Researcher: The target is a tail protein from a viral metagenome: MAALDLVAEYVPFLRQLKDSGVKRVEFSGAGATLTEIAAAGASGTRIIITGGRMSANGADVVDIVSGASTVKDTLYFAGADTVSLPAGLEMTLDEAMSFDKTGAAVVIRGWVDYVTITDGQPLGIIGLAGRM

The starting antibody Fv is: VH: EVQLQQSGPELVQPGASVKISCKTSGYTFTNYYTHWVKQSHGKSLEWIGGIYPEDDDTSYKQSFKDKATLTVDKSSSTAYMELNSLTSEDSAVYYCATQNGDYWGQGTLVTVSA VL: DILLTQSPAILSVSPGERVSFSCRASQSVRYALHWFQQRINGSPRLLIEYVSTLQSGIPSRFSGSGSGTDFTLTINSVESEDIADYYCQQGREFPFTFGSGTKLEIK

Backbone model:
Amino acid sequence: MAALDLVAEYVPFLRQLKDSGVKRVEFSGAGATLTEIAAAGASGTRIIITGGRMSANGADVVDIVSGASTVKDTLYFAGADTVSLPAGLEMTLDEAMSFDKTGAAVVIRGWVDYVTITDGQPLGIIGLAGRM
Amino acid sequence: EVQLQQSGPELVQPGASVKISCKTSGYTFTNYYTHWVKQSHGKSLEWIGGIYPEDDDTSYKQSFKDKATLTVDKSSSTAYMELNSLTSEDSAVYYCATQNGDYWGQGTLVTVSA
Amino acid sequence: DILLTQSPAILSVSPGERVSFSCRASQSVRYALHWFQQRINGSPRLLIEYVSTLQSGIPSRFSGSGSGTDFTLTINSVESEDIADYYCQQGREFPFTFGSGTKLEIK
């Protein structure tokens, strides 16, 4: 998602996104492998990633997990690196979003932008305009 | 080049304490865990604990929580392990190691004489 | 704590033979299983990180395989310089644990 102040013809759209309830959470996972990023929203909703970054200080394999164990995506670090989080990735209904790193000593840091949507709302870029 | 230089051997009496140093160079010490490992003569390796200096995050094996204290001096890029209340069972070689174990110190022999 | 069981305790082989070292974890460590070599009077040396990633400077005759709970280190053609103790180590969760080791002897 482009920052505000990027292109004037999209300013009304960017204001709509800003007003949609997009949340940002910073996360850090030193020591623990499974770390909650965001708690589940209200009953009947699901979390959708809209942006973010994840850094690892060494080689590791990191899953984005819905609830306790449902893997939604896997991020591979060949060494120390920073990657973008997958915009549009959905958690399962009524479930928290977490990451699960493979190595306990690898330090994971980052931030995620996300929204919660009521199940049954349109998914996709056009549908996201109302949610944001 | 990455180096971990440990302090020299220690001969101590039961009940004493010892503080082993691990001076690091060649990498950004504060960005990574440093691990400490015990090896008794003829035996396997036993992880004691690790310390992540940036957040002061320390983790210990339960059997070492009352035996070992891990600290760092960020300005000198040096890790320390203090062993207290020494007994003959603490006689071993003690190693420091980098986060993924690709570099190790040369080991510090601690001998606890009866 | 995750227990790592290595077998056998001693491998005695002739130069040029293929050897395999077994490591079994008491619970899944996913891919956080690493292999170390320790020669007499030496510090441990990392051979393989994350099951199969051969470290810089390690000869290509070394390889690793497995996942979850069952892991194998293989030396395709043993050389006299490979005389050492070999340890597996899990990095999945603290406390890190090591296997009991396998001693490699060359006839």

Where do they meet?

Modeller: The light chain covers the target's acidic D60, D63 and D100 and a loop of small residues, T102 to A105. The heavy chain reaches N57, A105, V107 and R109. Antibody residues carry H: or L:, target residues have no prefix, and numbering is sequential along each chain. All structures and binding outcomes here are computed, not measured. Each variant is compared with the parent sequence, the best design so far.

Researcher: What does H:Y52H/L:R92N do?

Modeller: Predicted binding is greatly reduced. In the parent sequence, H:Y52 in CDR-H2 rests against V107 and hydrogen-bonds to R109, while L:R92 in CDR-L3 forms a salt bridge with D100 and contacts T33 and the backbones of K101 and A104. Shorter, neutral asparagine cannot supply that bridge, but the variant cannot be placed reliably, so the cause is uncertain.

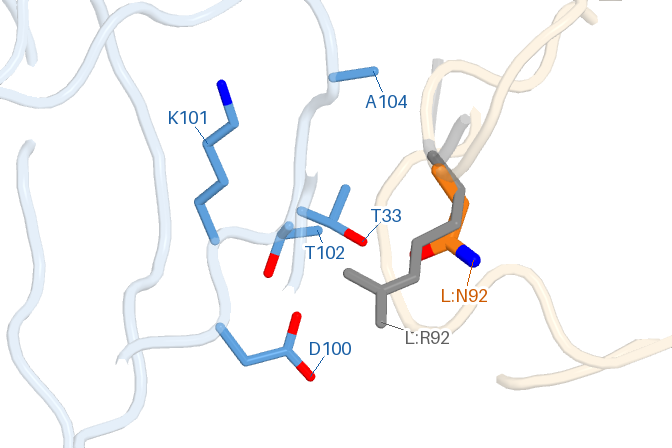
L:R92N is overlaid on the parent pose near D100 and K101, with the old side chain gray, the new one orange and target residues blue. Throughout, dashed lines are the polar contacts of just the one model drawn; a bond that most other predictions lack is treated as absent in the text.

Researcher: And L:Y50L/L:F94I?

Modeller: It scores far below the parent sequence. L:Y50 in CDR-L2 lies against A59, D60 and T102, hydrogen-bonding to D60 and the A59 backbone. L:F94 in CDR-L3 covers G31, A104 and A105. With both rings removed, there is no dependable model to show which loss matters.

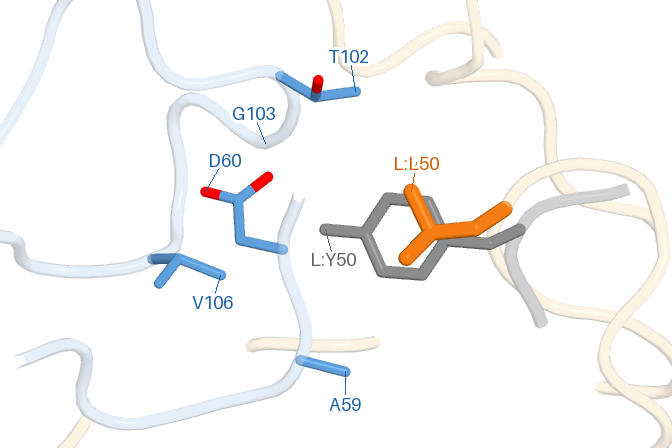
L:Y50L is shown with A59, D60 and T102.

Researcher: What about L:R30K/L:Y50L?

Modeller: Predicted binding is improved, and this becomes the parent sequence. Lysine in CDR-L1 keeps arginine's salt bridges to D63 and D100. Leucine gives up tyrosine's hydrogen bonds but still meets A59. Those bonds are therefore dispensable here, which casts suspicion on L:F94I in the previous variant, although L:R30K could also be compensating.

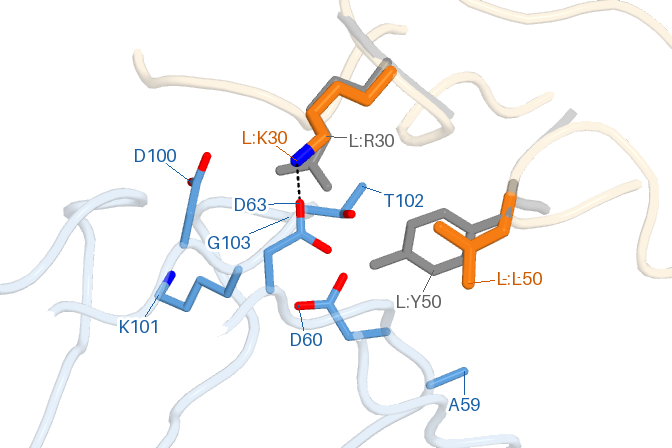
L:R30K and L:Y50L appear with A59, D60, D63 and D100.

Researcher: How does H:Y32M/H:Y52L/L:F94S fare?

Modeller: Predicted affinity is lower. In CDR-H1, methionine only grazes N57, where tyrosine sat snugly. H:L52 keeps the V107 contact without the R109 hydrogen bond, and L:S94 has no lasting contact. H:E54 gains a salt bridge to R109, apparently too little to offset the lost aromatic surface.

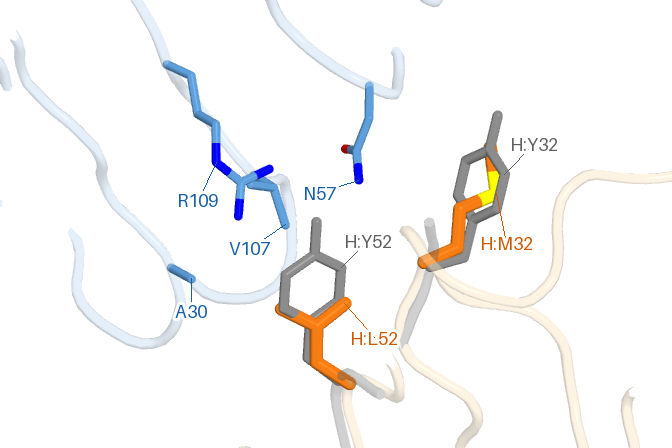
H:Y52L and H:Y32M are shown near N57, V107 and R109.

Researcher: What happens with H:Y32Q/L:Y31Q?

Modeller: This variant scores above the parent sequence and replaces it. H:Q32 only brushes N57, while L:Q31 in CDR-L1 trades a faint contact with T102 for faint contacts with V61 and T102. These contacts do not explain the gain, but the ring at H:32 appears unnecessary.

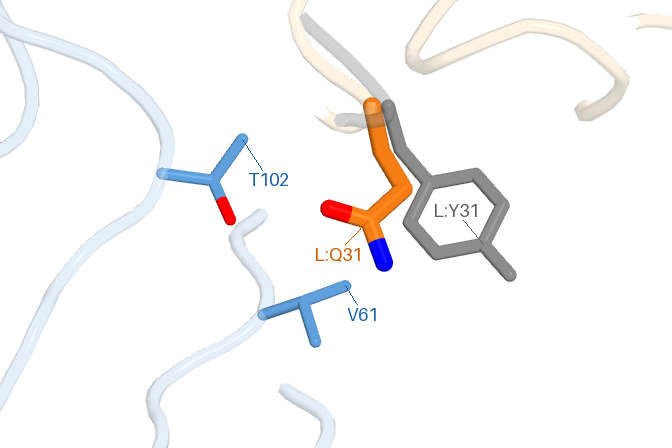
L:Y31Q is shown beside V61 and T102.

Researcher: And L:K30R/L:L50Y/L:V51I?

Modeller: Predicted binding is reduced. Arginine retains the salt bridges and adds a hydrogen bond and packing with T102. Tyrosine recovers its bonds to A59 and D60, and L:51 has no stable target contact before or after. Extra hydrogen bonds may not repay the cost of stripping water from polar groups, though an indirect effect of isoleucine is also possible.

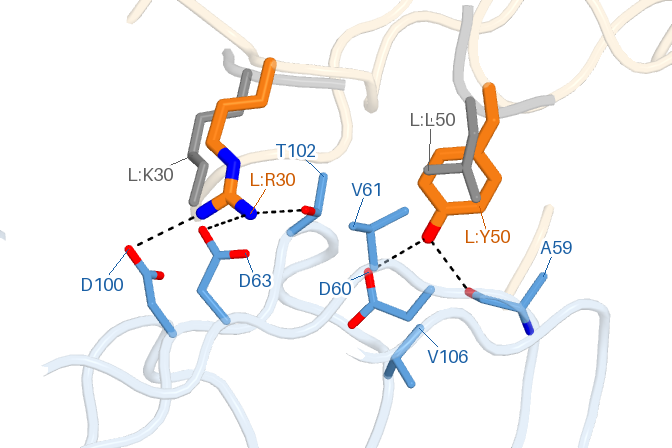
L:K30R and L:L50Y appear with A59, D60, D63, D100 and T102.

Researcher: What comes of L:L50P/L:F94M?

Modeller: Predicted affinity is much lower. Proline loses leucine's contacts with A59 and D60, and methionine reaches G31 and A104 but misses A105. New contacts of H:Y33 with V107 and L:F96 with A104 do not make up the difference. Proline also restricts the backbone and may distort CDR-L2.

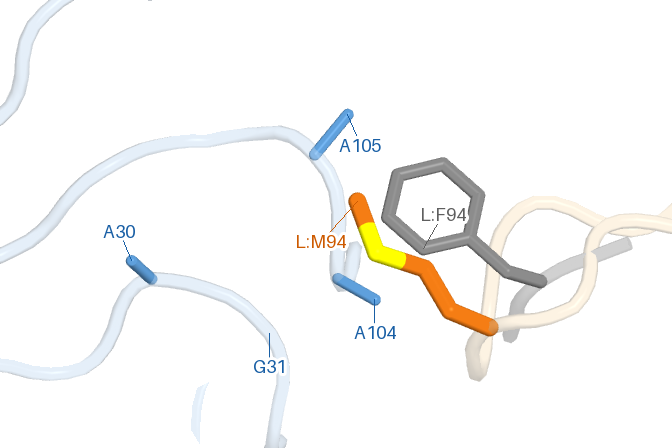
L:F94M is shown with G31, A104 and A105.

Researcher: How about H:N31T/L:A32G/L:G91S?

Modeller: Predicted affinity is higher, and all three mutations carry forward. H:T31 keeps the backbone hydrogen bond to N57, and L:S91 keeps the one to A104, as main-chain bonds can survive a side-chain swap. Glycine at L:32 loosens the T102 contact. Elsewhere, H:Q32 gains a bond to the N57 backbone, while L:R92 loses its bonds to the T102 and A104 backbones. The loops may settle more comfortably, but no single mutation can take the credit.

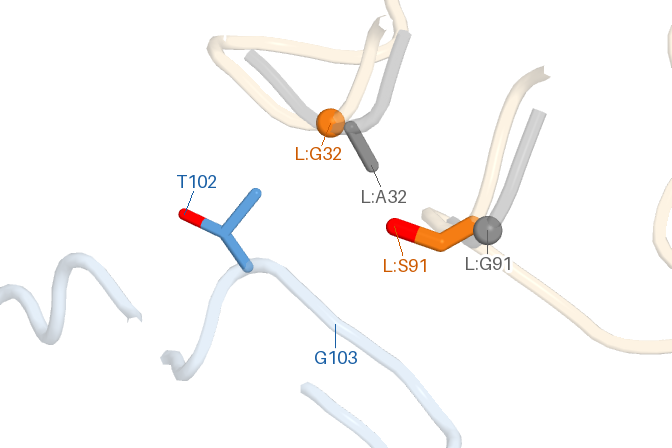
L:G91S and L:A32G are shown near T102 and G103.

Researcher: What does L:L50P/L:S91N give?

Modeller: It scores far below the parent sequence. Proline again leaves A59 and D60, merely skimming V61. Asparagine preserves the backbone bond to A104, and L:R92 gains contact with T102. Proline is the likelier culprit, since both variants containing it fall sharply, although neither isolates it.

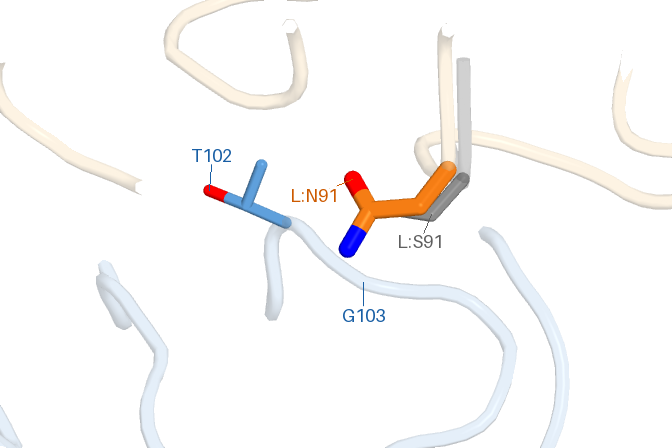
L:S91N appears beside T102 and G103.

Researcher: And H:Y52T/L:F94Y/L:F96L?

Modeller: Modelled binding is reduced. Threonine no longer reaches V107, L:Y94 holds A104 and A105 but loses G31, and leucine at L:96 in CDR-L3 drops the A105 contact. H:D55 gains a salt bridge with R109, yet an added charge pair again seems a poor substitute for nonpolar packing.

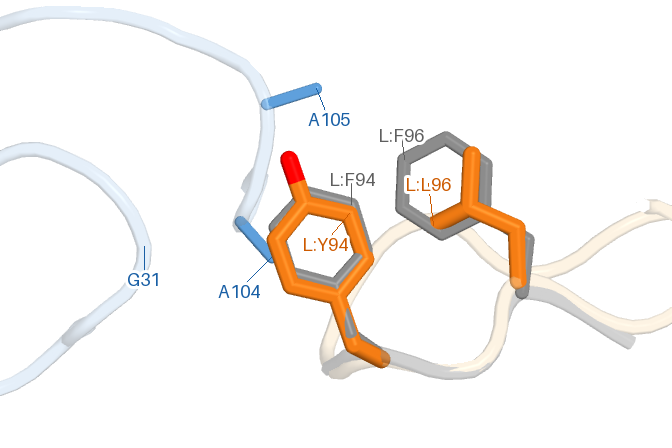
L:F94Y and L:F96L are shown with G31, A104 and A105.

Researcher: Where does H:Y33M/L:L50K land?

Modeller: It scores below the parent sequence. H:Y33 in CDR-H1 lies against A30 and A105, whereas methionine hardly reaches A105. L:K50 contacts D60 and hydrogen-bonds to the A59 backbone, but forms no salt bridge despite the neighbouring acid. H:Y52 gains a bond to the A105 backbone. The missing ring or an unpaired charge could account for the drop.

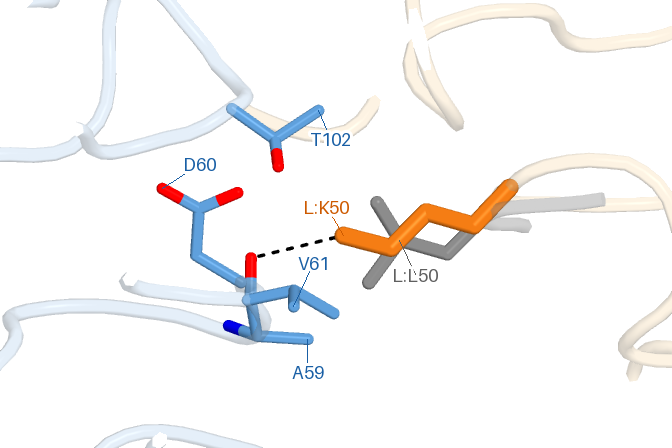
L:L50K is shown near A59, D60 and V61.

Researcher: What about L:G32K/L:E93D?

Modeller: Predicted binding is sharply reduced. Beforehand, L:G32 lightly contacts T102, as L:E93 in CDR-L3 does A104. The variant has no trustworthy placement. Lysine may be too bulky for a spot that accommodates glycine or alanine, but that is an inference, and aspartate may contribute.

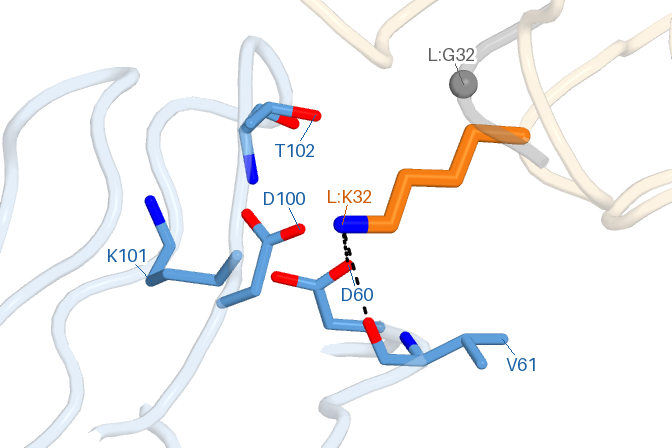
L:G32K appears with D60, D100 and T102.

Researcher: How does H:Y52H/L:E49L compare?

Modeller: Its predicted affinity is lower. Histidine makes only glancing contact with N57 and V107, where tyrosine sat firmly on V107. The H:Q32 bond to N57 and the H:E54 salt bridge to R109 also disappear. Framework position L:49 stays at the fringe of A59 either way, so the visible losses point toward the heavy-chain mutation.

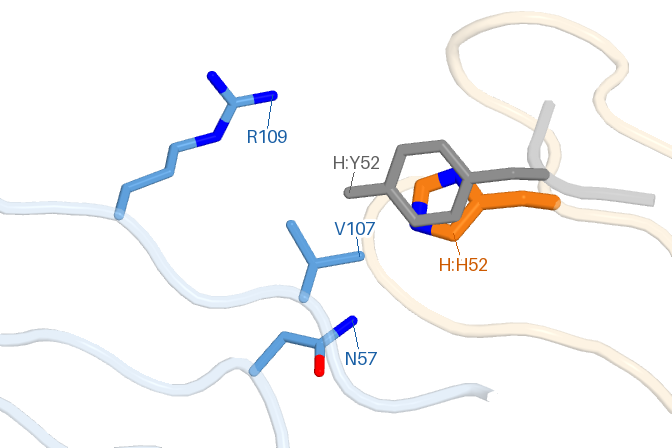
H:Y52H is shown with N57, V107 and R109.

Researcher: And L:R92H/L:F96L?

Modeller: The variant scores below the parent sequence. Histidine keeps the T33 contact and bonds to the T102 backbone, but loses the D100 salt bridge and K101 backbone bond, consistent with its shorter, mostly neutral side chain. Leucine again lets go of A105. L:K30 gains a bond to the D100 backbone, apparently without making up for these losses.

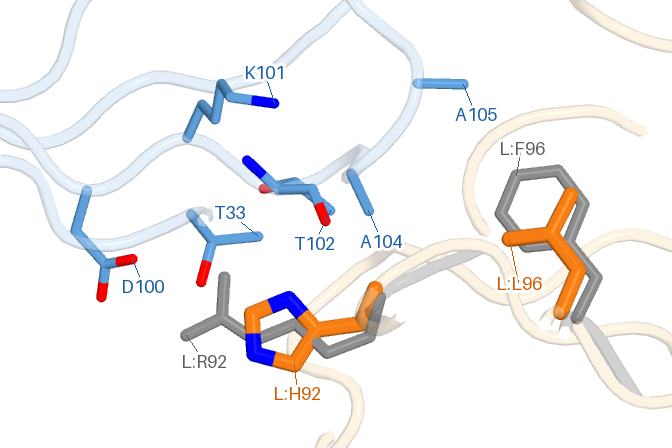
L:R92H and L:F96L appear with T33, D100, K101, T102 and A105.

Researcher: Which design is best overall?

Modeller: The one carrying H:N31T/H:Y32Q/L:R30K/L:Y31Q/L:A32G/L:Y50L/L:G91S. It scores far above the start, with a confidently predicted interface. Its sequence is: VH: EVQLQQSGPELVQPGASVKISCKTSGYTFTTQYTHWVKQSHGKSLEWIGGIYPEDDDTSYKQSFKDKATLTVDKSSSTAYMELNSLTSEDSAVYYCATQNGDYWGQGTLVTVSA VL: DILLTQSPAILSVSPGERVSFSCRASQSVKQGLHWFQQRINGSPRLLIELVSTLQSGIPSRFSGSGSGTDFTLTINSVESEDIADYYCQQSREFPFTFGSGTKLEIK

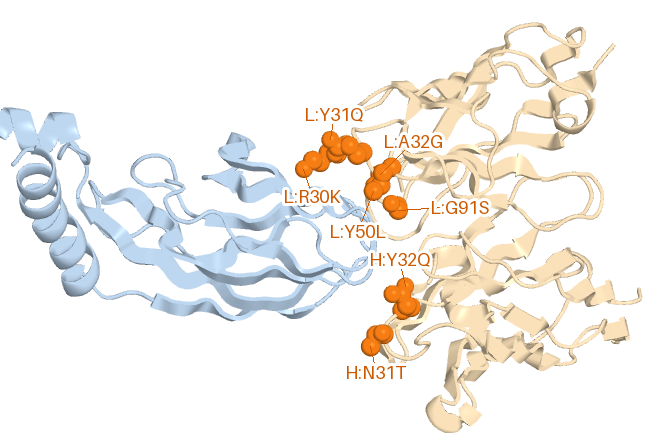
The final complex shows the target in pale blue and the binder in pale orange, with side chains that differ from the start as orange spheres.

Researcher: What does this target want from a binder?

Modeller: The predictions favor aromatic rings over its small, nonpolar loop residues: L:F94 on G31, A104 and A105, L:F96 and H:Y33 on A105, and H:Y52 on V107. They also favor long, positive side chains at the acidic patch, with L:K30 bridging D63 and D100 and L:R92 pairing with D100. Leucine at L:50 suits A59 and D60, H:E54 complements R109, and H:T31, H:Q32 and H:Q99 hydrogen-bond to N57. Small residues appear to fit best at L:32 and L:91.

Because the mutations come in groups, these preferences are inferred. The predictions argue against proline at L:50, lysine at L:32, removing the L:92 charge, and trading the central aromatic contacts for extra polar bonds.